Student: The target is an N-acetyltransferase from Bacteroidota: MIRIAVQDDYSHLIDIWLEASIKAHHFIDSSFWINSAQKMKDIYLPSSKTWILEDESNSIKGFVSVVDDHIAALFISPAHQAEGYGSALLQFIKTKCDQLSLNVYALNEQAIHFYQKHGFRIIEEMLDENTGATDCRMEWKQKYI

The starting minibinder is: MVEGFSREELIELIRRYILASPNSREFMEELRRKLPEEEFREVREFLRELKRAFGRSDLDFLE

Predicted starting complex, target first:
């Protein structure tokens, strides 16, 4: 079941984000993620609209955060990856918008392939001079039948 | 948590940065012109931390 997140959910979303981020970026000191947790709760999440996926027991499995038609974040609990939850959240957000955009690192081929399977295409690739990372902006548009 | 910005100003700054990224050059140059050098450095670092922590959809998934 997918529902909009409320403020009381944010601490649980932080747990998911923290665990997923530490696992995915094991060469970055865990202290970065831990020190960012309060900002994530107080500033980053409130800057967006967030939808959560939960099971029949109301256990939160993941979330997606959007700013307008831009997907700012998609996080799945590491214990529940490979169960189709990421695809379910993405398909849900597609029902809310006529088009979507998102950013991924150009070097993250696995994420790019995932989004391409879901109908996204790379529309721009450039160095973000503020971060020093090369990013792809990807876009999906609803097909008219 | 960034000198010179209210919470509401930071939220709007974040939204603008996320929507402009990765093509943020003009956005950052405008901030540099408007802010004292030390405040600009603080904002720049805040936005770098933001982008590392949030504003990306590039975590690995297994379907």
């Amino acid at each position: 079941m997918i529902r909009i997140a409320v403020q009381d959910d944010y601490s649980h979303l932080i747990d998911i984000w923290l665990e997923a981020s530490i696992k995915a970026h094991h060469f970055i000191d865990s202290s970065f993620w831990i020190n960012s947790a309060q900002k994530m709760k107080d500033i980053y999440l409130p800057s967006s609209k967030t939808w959560i996926l939960e099971d029949e027991s109301n256990s939160i499995k993941g979330f997606v955060s959007v700013v307008d038609d831009h997907i700012a974040a998609l996080f799945i609990s590491p214990a529940h990856q490979a169960e189709g939850y990421g695809s379910a959240l993405l398909q849900f957000i597609k029902t809310k918008c006529d088009q979507l955009s998102l950013n991924v690192y150009a070097l993250n081929e696995q994420a790019i392939h995932f989004y391409q399977k879901h109908g996204f295409r790379i529309i721009e690739e450039m160095l973000d001079e503020n971060t020093g990372a090369t990013d792809c902006r990807m876009e999906w548009k609803q097909k008219y039948i | 948590m960034v000198e010179g910005f209210s919470r509401e100003e930071l939220i709007e700054l974040i939204r603008r940065y996320i929507l402009a990224s990765p093509n943020s050059r003009e956005f950052m140059e405008e901030l540099r012109r408007k802010l004292p050098e030390e405040e600009f450095r603080e904002v720049r670092e805040f936005l770098r931390e933001l982008k590392r922590a949030f504003g990306r959809s590039d975590l690995d998934f297994l379907e």

Tutor: All structures and effects here come from comparing computed predictions, not from measurement.

Student: Which direction does binding move with the binder replacements R15H, K51E and F61D?

Tutor: Sharply downward in the prediction, with no reliable placement for the binder. Its Arg15 forms a salt bridge with target Asp68, and its Lys51 with target Asp128 and Asp135, which a glutamate would probably repel. Binder Phe61 only grazes the target. Any of the three replacements could contribute.

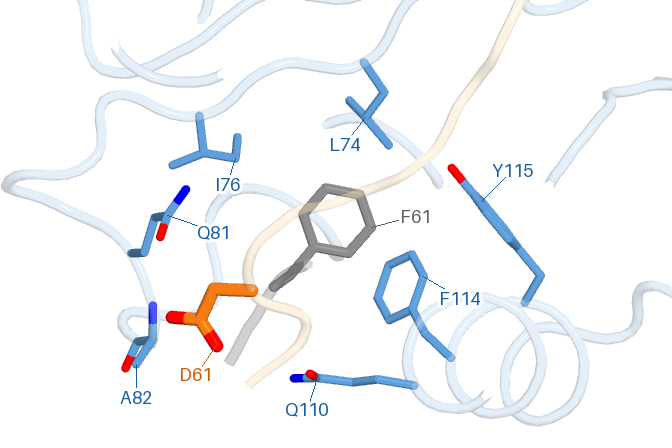
F61D, with the old side chain gray, the new one orange and target residues including Ile76, Gln110 and Phe114 blue. In every panel, a dashed line is a polar contact in that particular model; the text follows the consensus of the predictions, so the two can differ.

Student: Is the Y17F candidate predicted to bind more strongly?

Tutor: No, it appears to bind far more weakly, and its position becomes uncertain. Binder Tyr17, in the first helix, hydrogen-bonds to target Asp128. Phenylalanine keeps the ring but lacks the hydroxyl, suggesting that this group matters in the starting design.

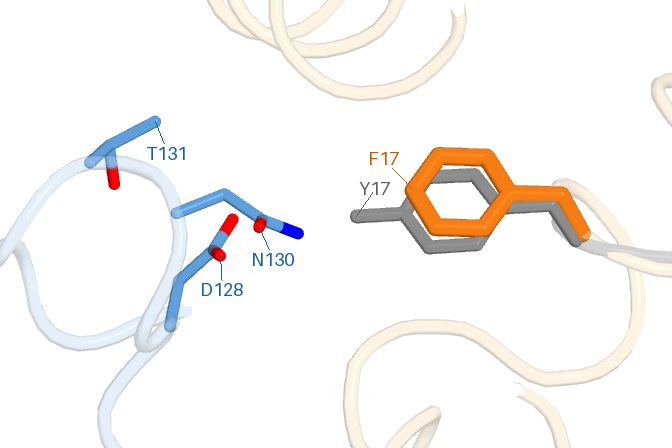
Y17F beside target Asp128, Asn130 and Thr131.

Student: Is R48S with E49D and S57W an upgrade over the working design?

Tutor: No, it's a predicted downgrade. Binder Ser57, in the tail loop, hydrogen-bonds with target Ile71, Asn103 and Tyr115; tryptophan loses these bonds, perhaps for lack of room. Binder Ser48 gives up arginine's hydrogen bond to target Asn130, while binder Asp49 retains the salt bridge to target Lys39.

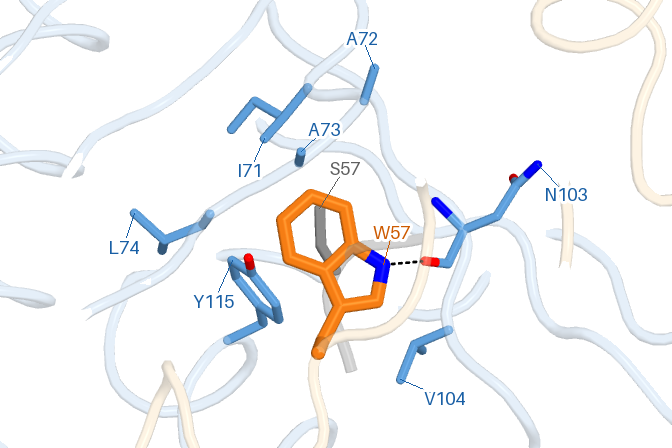
S57W with target Ile71, Asn103 and Tyr115.

Student: True or false: K51M with R52E makes a weaker binder.

Tutor: True, it is modelled as weaker. In the binder's third helix, neutral Met51 cannot keep lysine's salt bridges to target Asp128 and Asp135. Binder Glu52 merely brushes target Phe32, against which arginine rests. Either loss could explain the drop.

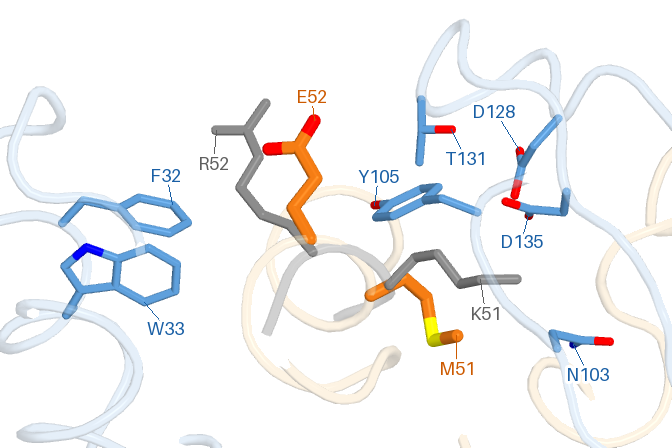
K51M and R52E near target Phe32, Asp128 and Asp135.

Student: Which way does binding go with E37P, D60A and L62Q?

Tutor: Upward in the prediction, so this becomes the working design. Binder Asp60 hardly engages the target, whereas Ala60 lies against target Phe75, plausibly a better neighbor for a methyl group than for a charge. Binder position 62 remains peripheral, and 37 has no lasting contact before or after. The credit belongs to the set.

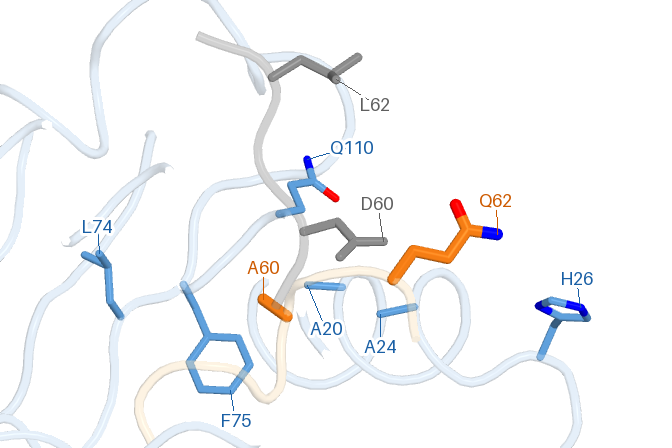
L62Q and D60A near target Ala24, Phe75 and Gln110, with the old binder overlaid on the new pose.

Student: Is the candidate with A53Q and S57L expected to bind more tightly?

Tutor: No, it looks much weaker and has no dependable bound arrangement. Binder Ala53 sits against target Phe32 and Tyr44. Binder Ser57 hydrogen-bonds to the backbone of target Ile71, which leucine's side chain cannot do. Both replacements add bulk, and this candidate cannot separate their effects.

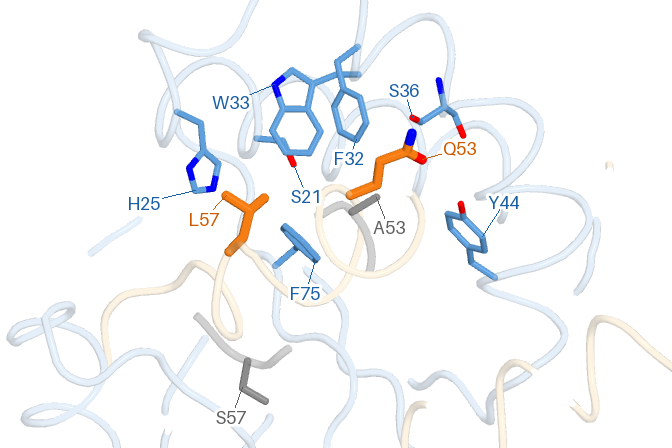
S57L and A53Q overlaid on the earlier pose, near target Phe32, Tyr44 and Phe75.

Student: Do R15E, L50R and R56P improve on the working design?

Tutor: No, they are a large predicted downgrade, leaving no convincing complex. Binder Glu15 reverses the charge facing target Asp68, and Arg50 puts a charge where the binder's leucine meets target Tyr44. Binder Pro56 removes both a backbone hydrogen-bond donor and the charge that pairs with target Asp135. Each is a plausible cause.

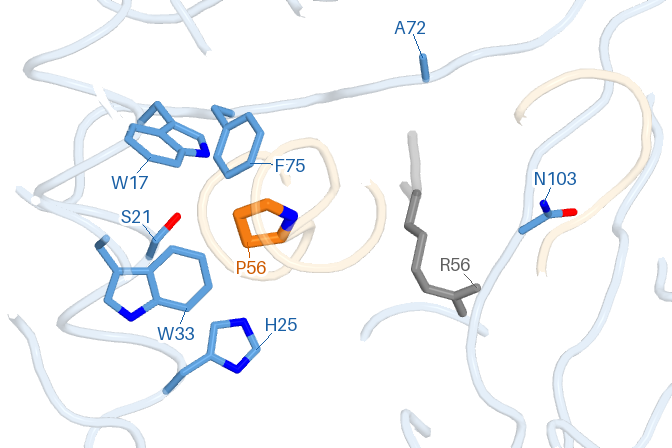
R56P overlaid on the earlier pose, with target Ala72, Phe75 and Asn103.

Student: True or false: R15S, R56I and F61L together weaken binding.

Tutor: True, predicted binding falls steeply, and the binder's placement is unclear. Its Arg15 and Arg56 pair with target Asp68 and Asp135, respectively, and its Phe61 rests on target Ala111 and Phe114. Lost charge pairing is a likely cost, though losing the ring may matter too.

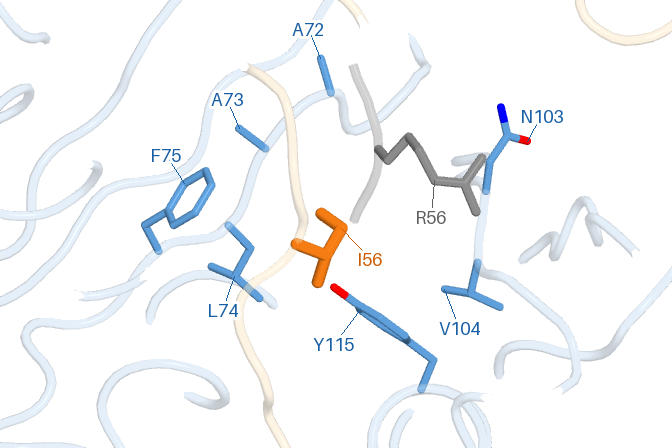
R56I overlaid on the earlier pose, with target Ala72, Asn103 and Val104.

Student: Where does F46Y take binding?

Tutor: Far downward, as computed. Binder Phe46, in the third helix, leans on target Tyr44, but the tyrosine meets target Lys39 instead. Binder Leu50 also leaves target Tyr44, and binder Phe54 loses target Ser65 and Ala72. The added hydroxyl seems to unsettle a hydrophobic cluster, despite new contacts along the first helix.

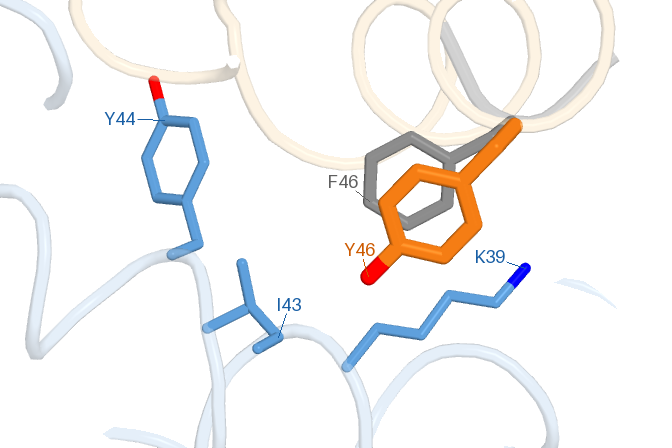
F46Y beside target Lys39, Ile43 and Tyr44.

Student: Is stronger binding predicted for I11H, R52H and F54L?

Tutor: No, it appears far weaker, without a trustworthy pose. Binder Ile11 touches target Ser47, and binder Arg52 touches target Phe32. Binder Phe54 fills a pocket lined by target Met40, Tyr44, Ser65, Ala72 and Ala73. Leucine may fill it poorly, but the histidines could also hurt.

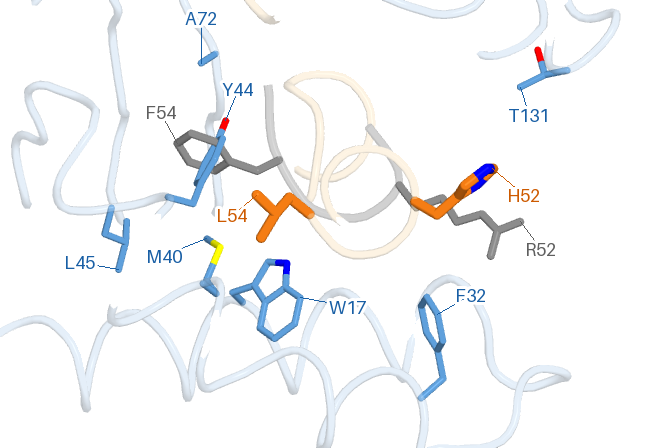
F54L and R52H with target Phe32, Met40, Tyr44 and Ala72.

Student: Are D58P, A60L and F61I an upgrade?

Tutor: No, a modelled downgrade. Binder Asp58 hydrogen-bonds with target Tyr105 and Asn108, while proline rests on target Leu74 instead. The binder's tail rearranges, bringing Leu60 to target Leu74, Ile76 and Phe114, and Ile61 to target Ala24 and Gln81. The new contacts apparently fail to compensate for the old.

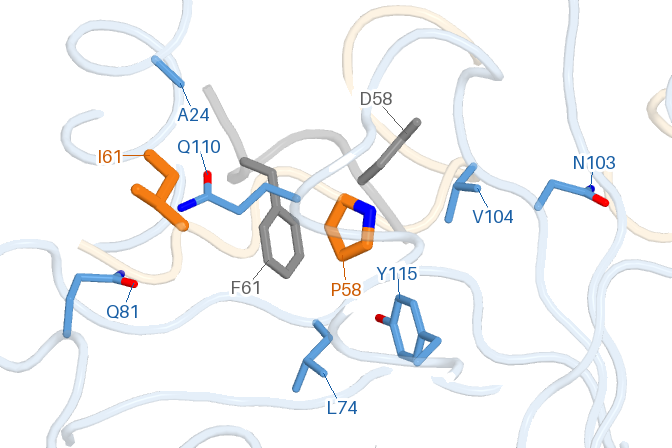
D58P and F61I with target Ala24, Leu74, Gln81 and Val104.

Student: True or false: S21Q makes the binder weaker.

Tutor: False, it is predicted to become stronger, and S21Q joins the working design. In the loop after the first helix, either residue hydrogen-bonds to target Arg137 through its own backbone. Nearby, binder Pro22 gains target Glu124 and binder Leu19 gains target His70, but other packing is lost. The contacts don't clearly explain the gain.

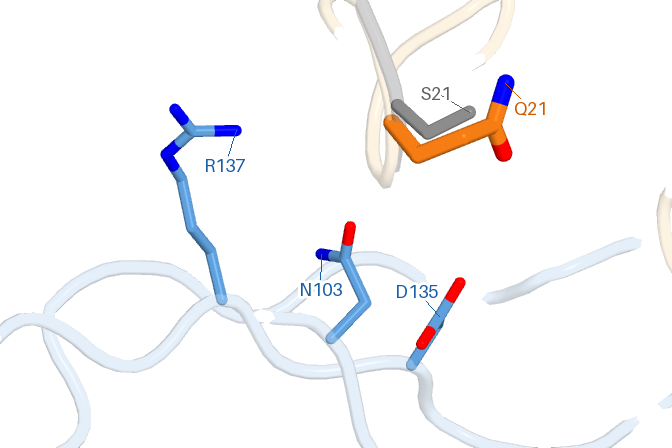
S21Q near target Asn103, Asp135 and Arg137.

Student: Which direction does binding move with F46E, A53S and F61M?

Tutor: Steeply downward, by prediction. Binder Glu46 trades packing against target Tyr44 for a salt bridge with target Lys39. Binder Ser53 rests on target Trp17 rather than Phe32, and binder Met61 moves from target Gln110 and Ala111 to Ile76 and Gln81. As with F46Y, leaving target Tyr44 may be costly, though that isn't isolated here.

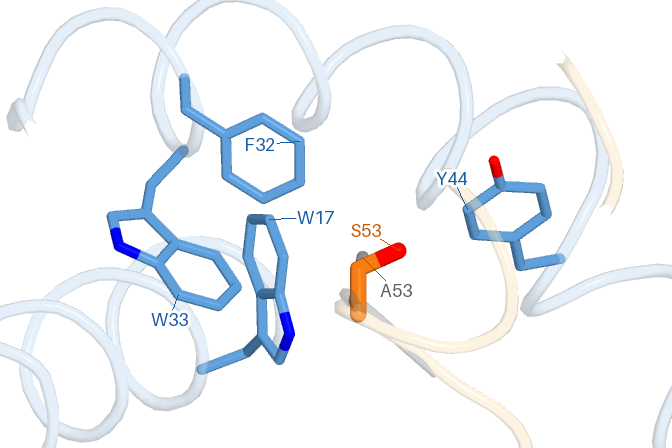
A53S among target Trp17, Phe32, Trp33 and Tyr44.

Student: Is the candidate with A53Q and E63Q predicted to bind more strongly?

Tutor: Yes, it appears to, and both replacements are carried forward. At the end of the binder's third helix, Gln53 keeps alanine's contacts, adds packing against target Trp17 and Tyr44, and hydrogen-bonds to target Ser36, Tyr44 and the backbone of Phe32. Its longer reach and amide seem suited to this aromatic site with polar edges. Binder Gln63 may help too, meeting target Asn108 where glutamate has no steady partner. This points to S57L as the likelier problem in the earlier pairing with A53Q.

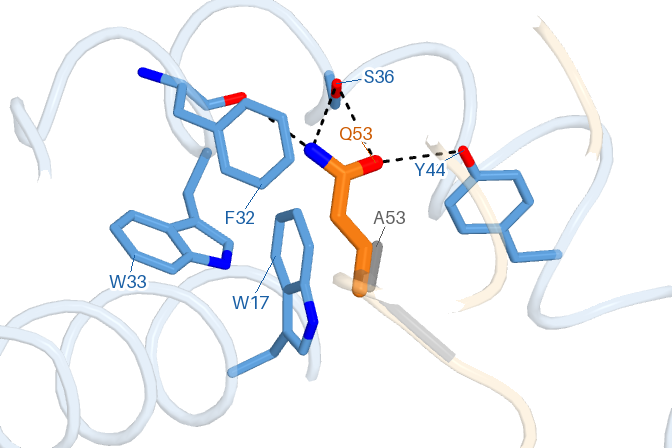
A53Q among target Trp17, Phe32, Ser36 and Tyr44.

Student: Is D58S an upgrade over that design?

Tutor: No, it's a severe predicted downgrade, with no settled binding position. Binder Asp58 lies against target Val104 and Asn108 and hydrogen-bonds to the backbone of target Tyr105. Serine is shorter and uncharged, so it probably cannot anchor the tail in the same way.

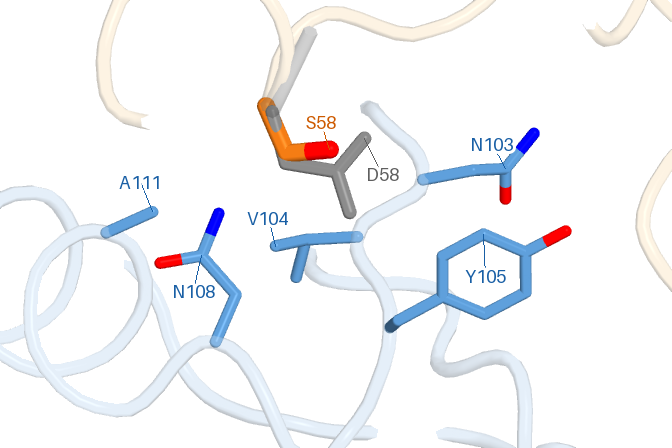
D58S beside target Val104, Tyr105 and Asn108.

Student: True or false: N23H weakens binding.

Tutor: False; predicted binding barely shifts, and the working design keeps Asn23. Histidine preserves this loop's contact with target Met126 and adds packing and a hydrogen bond to target Glu124. That bond may simply replace one with water, bringing little net benefit.

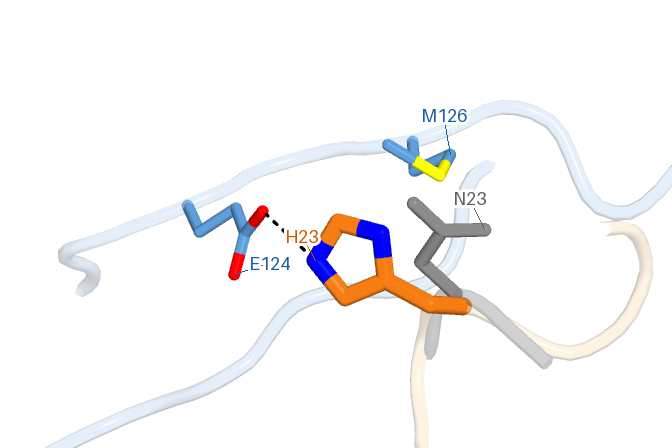
N23H beside target Glu124 and Met126.

Student: Which way does binding move with L19E and F54L?

Tutor: Far downward in the prediction, and the complex becomes ill-defined. Binder Leu19 rests against target Val67 and His70, where burying a charge could be costly. Binder Phe54 again loses its ring, in a pocket that now includes target Leu45. Both candidates containing F54L fare badly, but neither tests it alone.

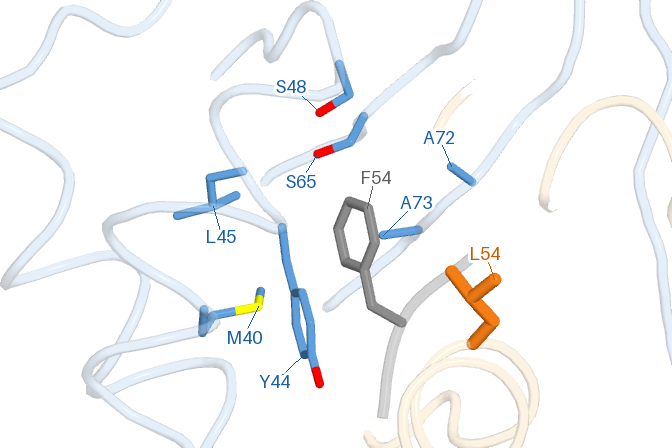
F54L overlaid on the earlier pose, among target Met40, Tyr44, Leu45 and Ala72.

Student: Are L50I and R56T expected to strengthen binding?

Tutor: No, binding appears much weaker, with no credible pose. Binder Leu50 touches target Tyr44, while binder Arg56 runs along target Asn103, Val104 and Tyr105 and pairs with Asp135. Threonine lacks that reach and charge, and isoleucine's different branching may also fit poorly.

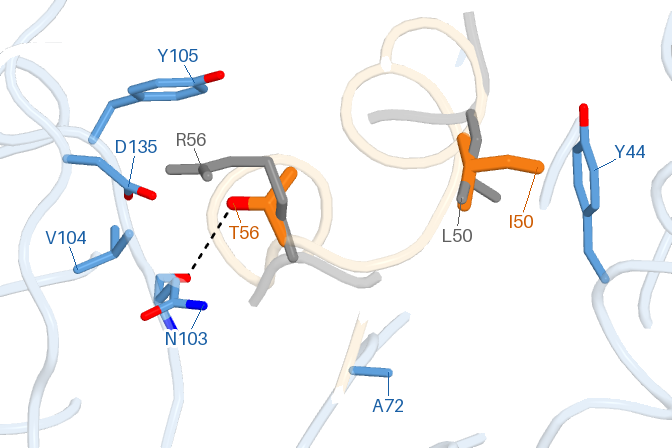
R56T and L50I with target Tyr44, Tyr105 and Asp135.

Student: Which design is best overall?

Tutor: The one carrying S21Q, E37P, A53Q, D60A, L62Q and E63Q. It is predicted to bind far better than the start, with a confidently modelled interface: MVEGFSREELIELIRRYILAQPNSREFMEELRRKLPPEEFREVREFLRELKRQFGRSDLAFQQ

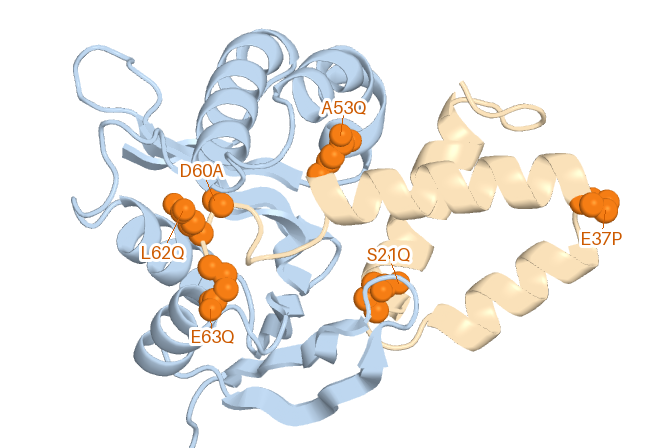
The final complex, with the target pale blue, the binder pale orange and side chains that differ from the start as orange spheres.

Student: What does this target want from a binder?

Tutor: The predictions favor hydrophobic binder residues around target Tyr44: Phe46, Leu50 and the pocket-filling Phe54. Beside them they favor Gln53, which combines packing with hydrogen bonds. They also favor positive charge at binder 51 and 56, facing target Asp128 and Asp135, and keeping Arg15, Tyr17 and Leu19 in the binder's first helix, although Tyr17 has no steady contact in the final complex.

In the binder's tail, positions 55 to 57 pair their backbone with target Ala72 and Asn103. The favored side chains there are a small polar Ser57, a hydrogen-bonding Asp58 and a small nonpolar Ala60, followed by aromatic Phe61.

The clearest things to avoid are Y17F, F46Y and D58S, each predicted to be very damaging alone. Grouped replacements suggest also avoiding bulk at binder 57, proline at 56 or 58, a smaller residue at 54, and loss of the positive charges facing the target's aspartates.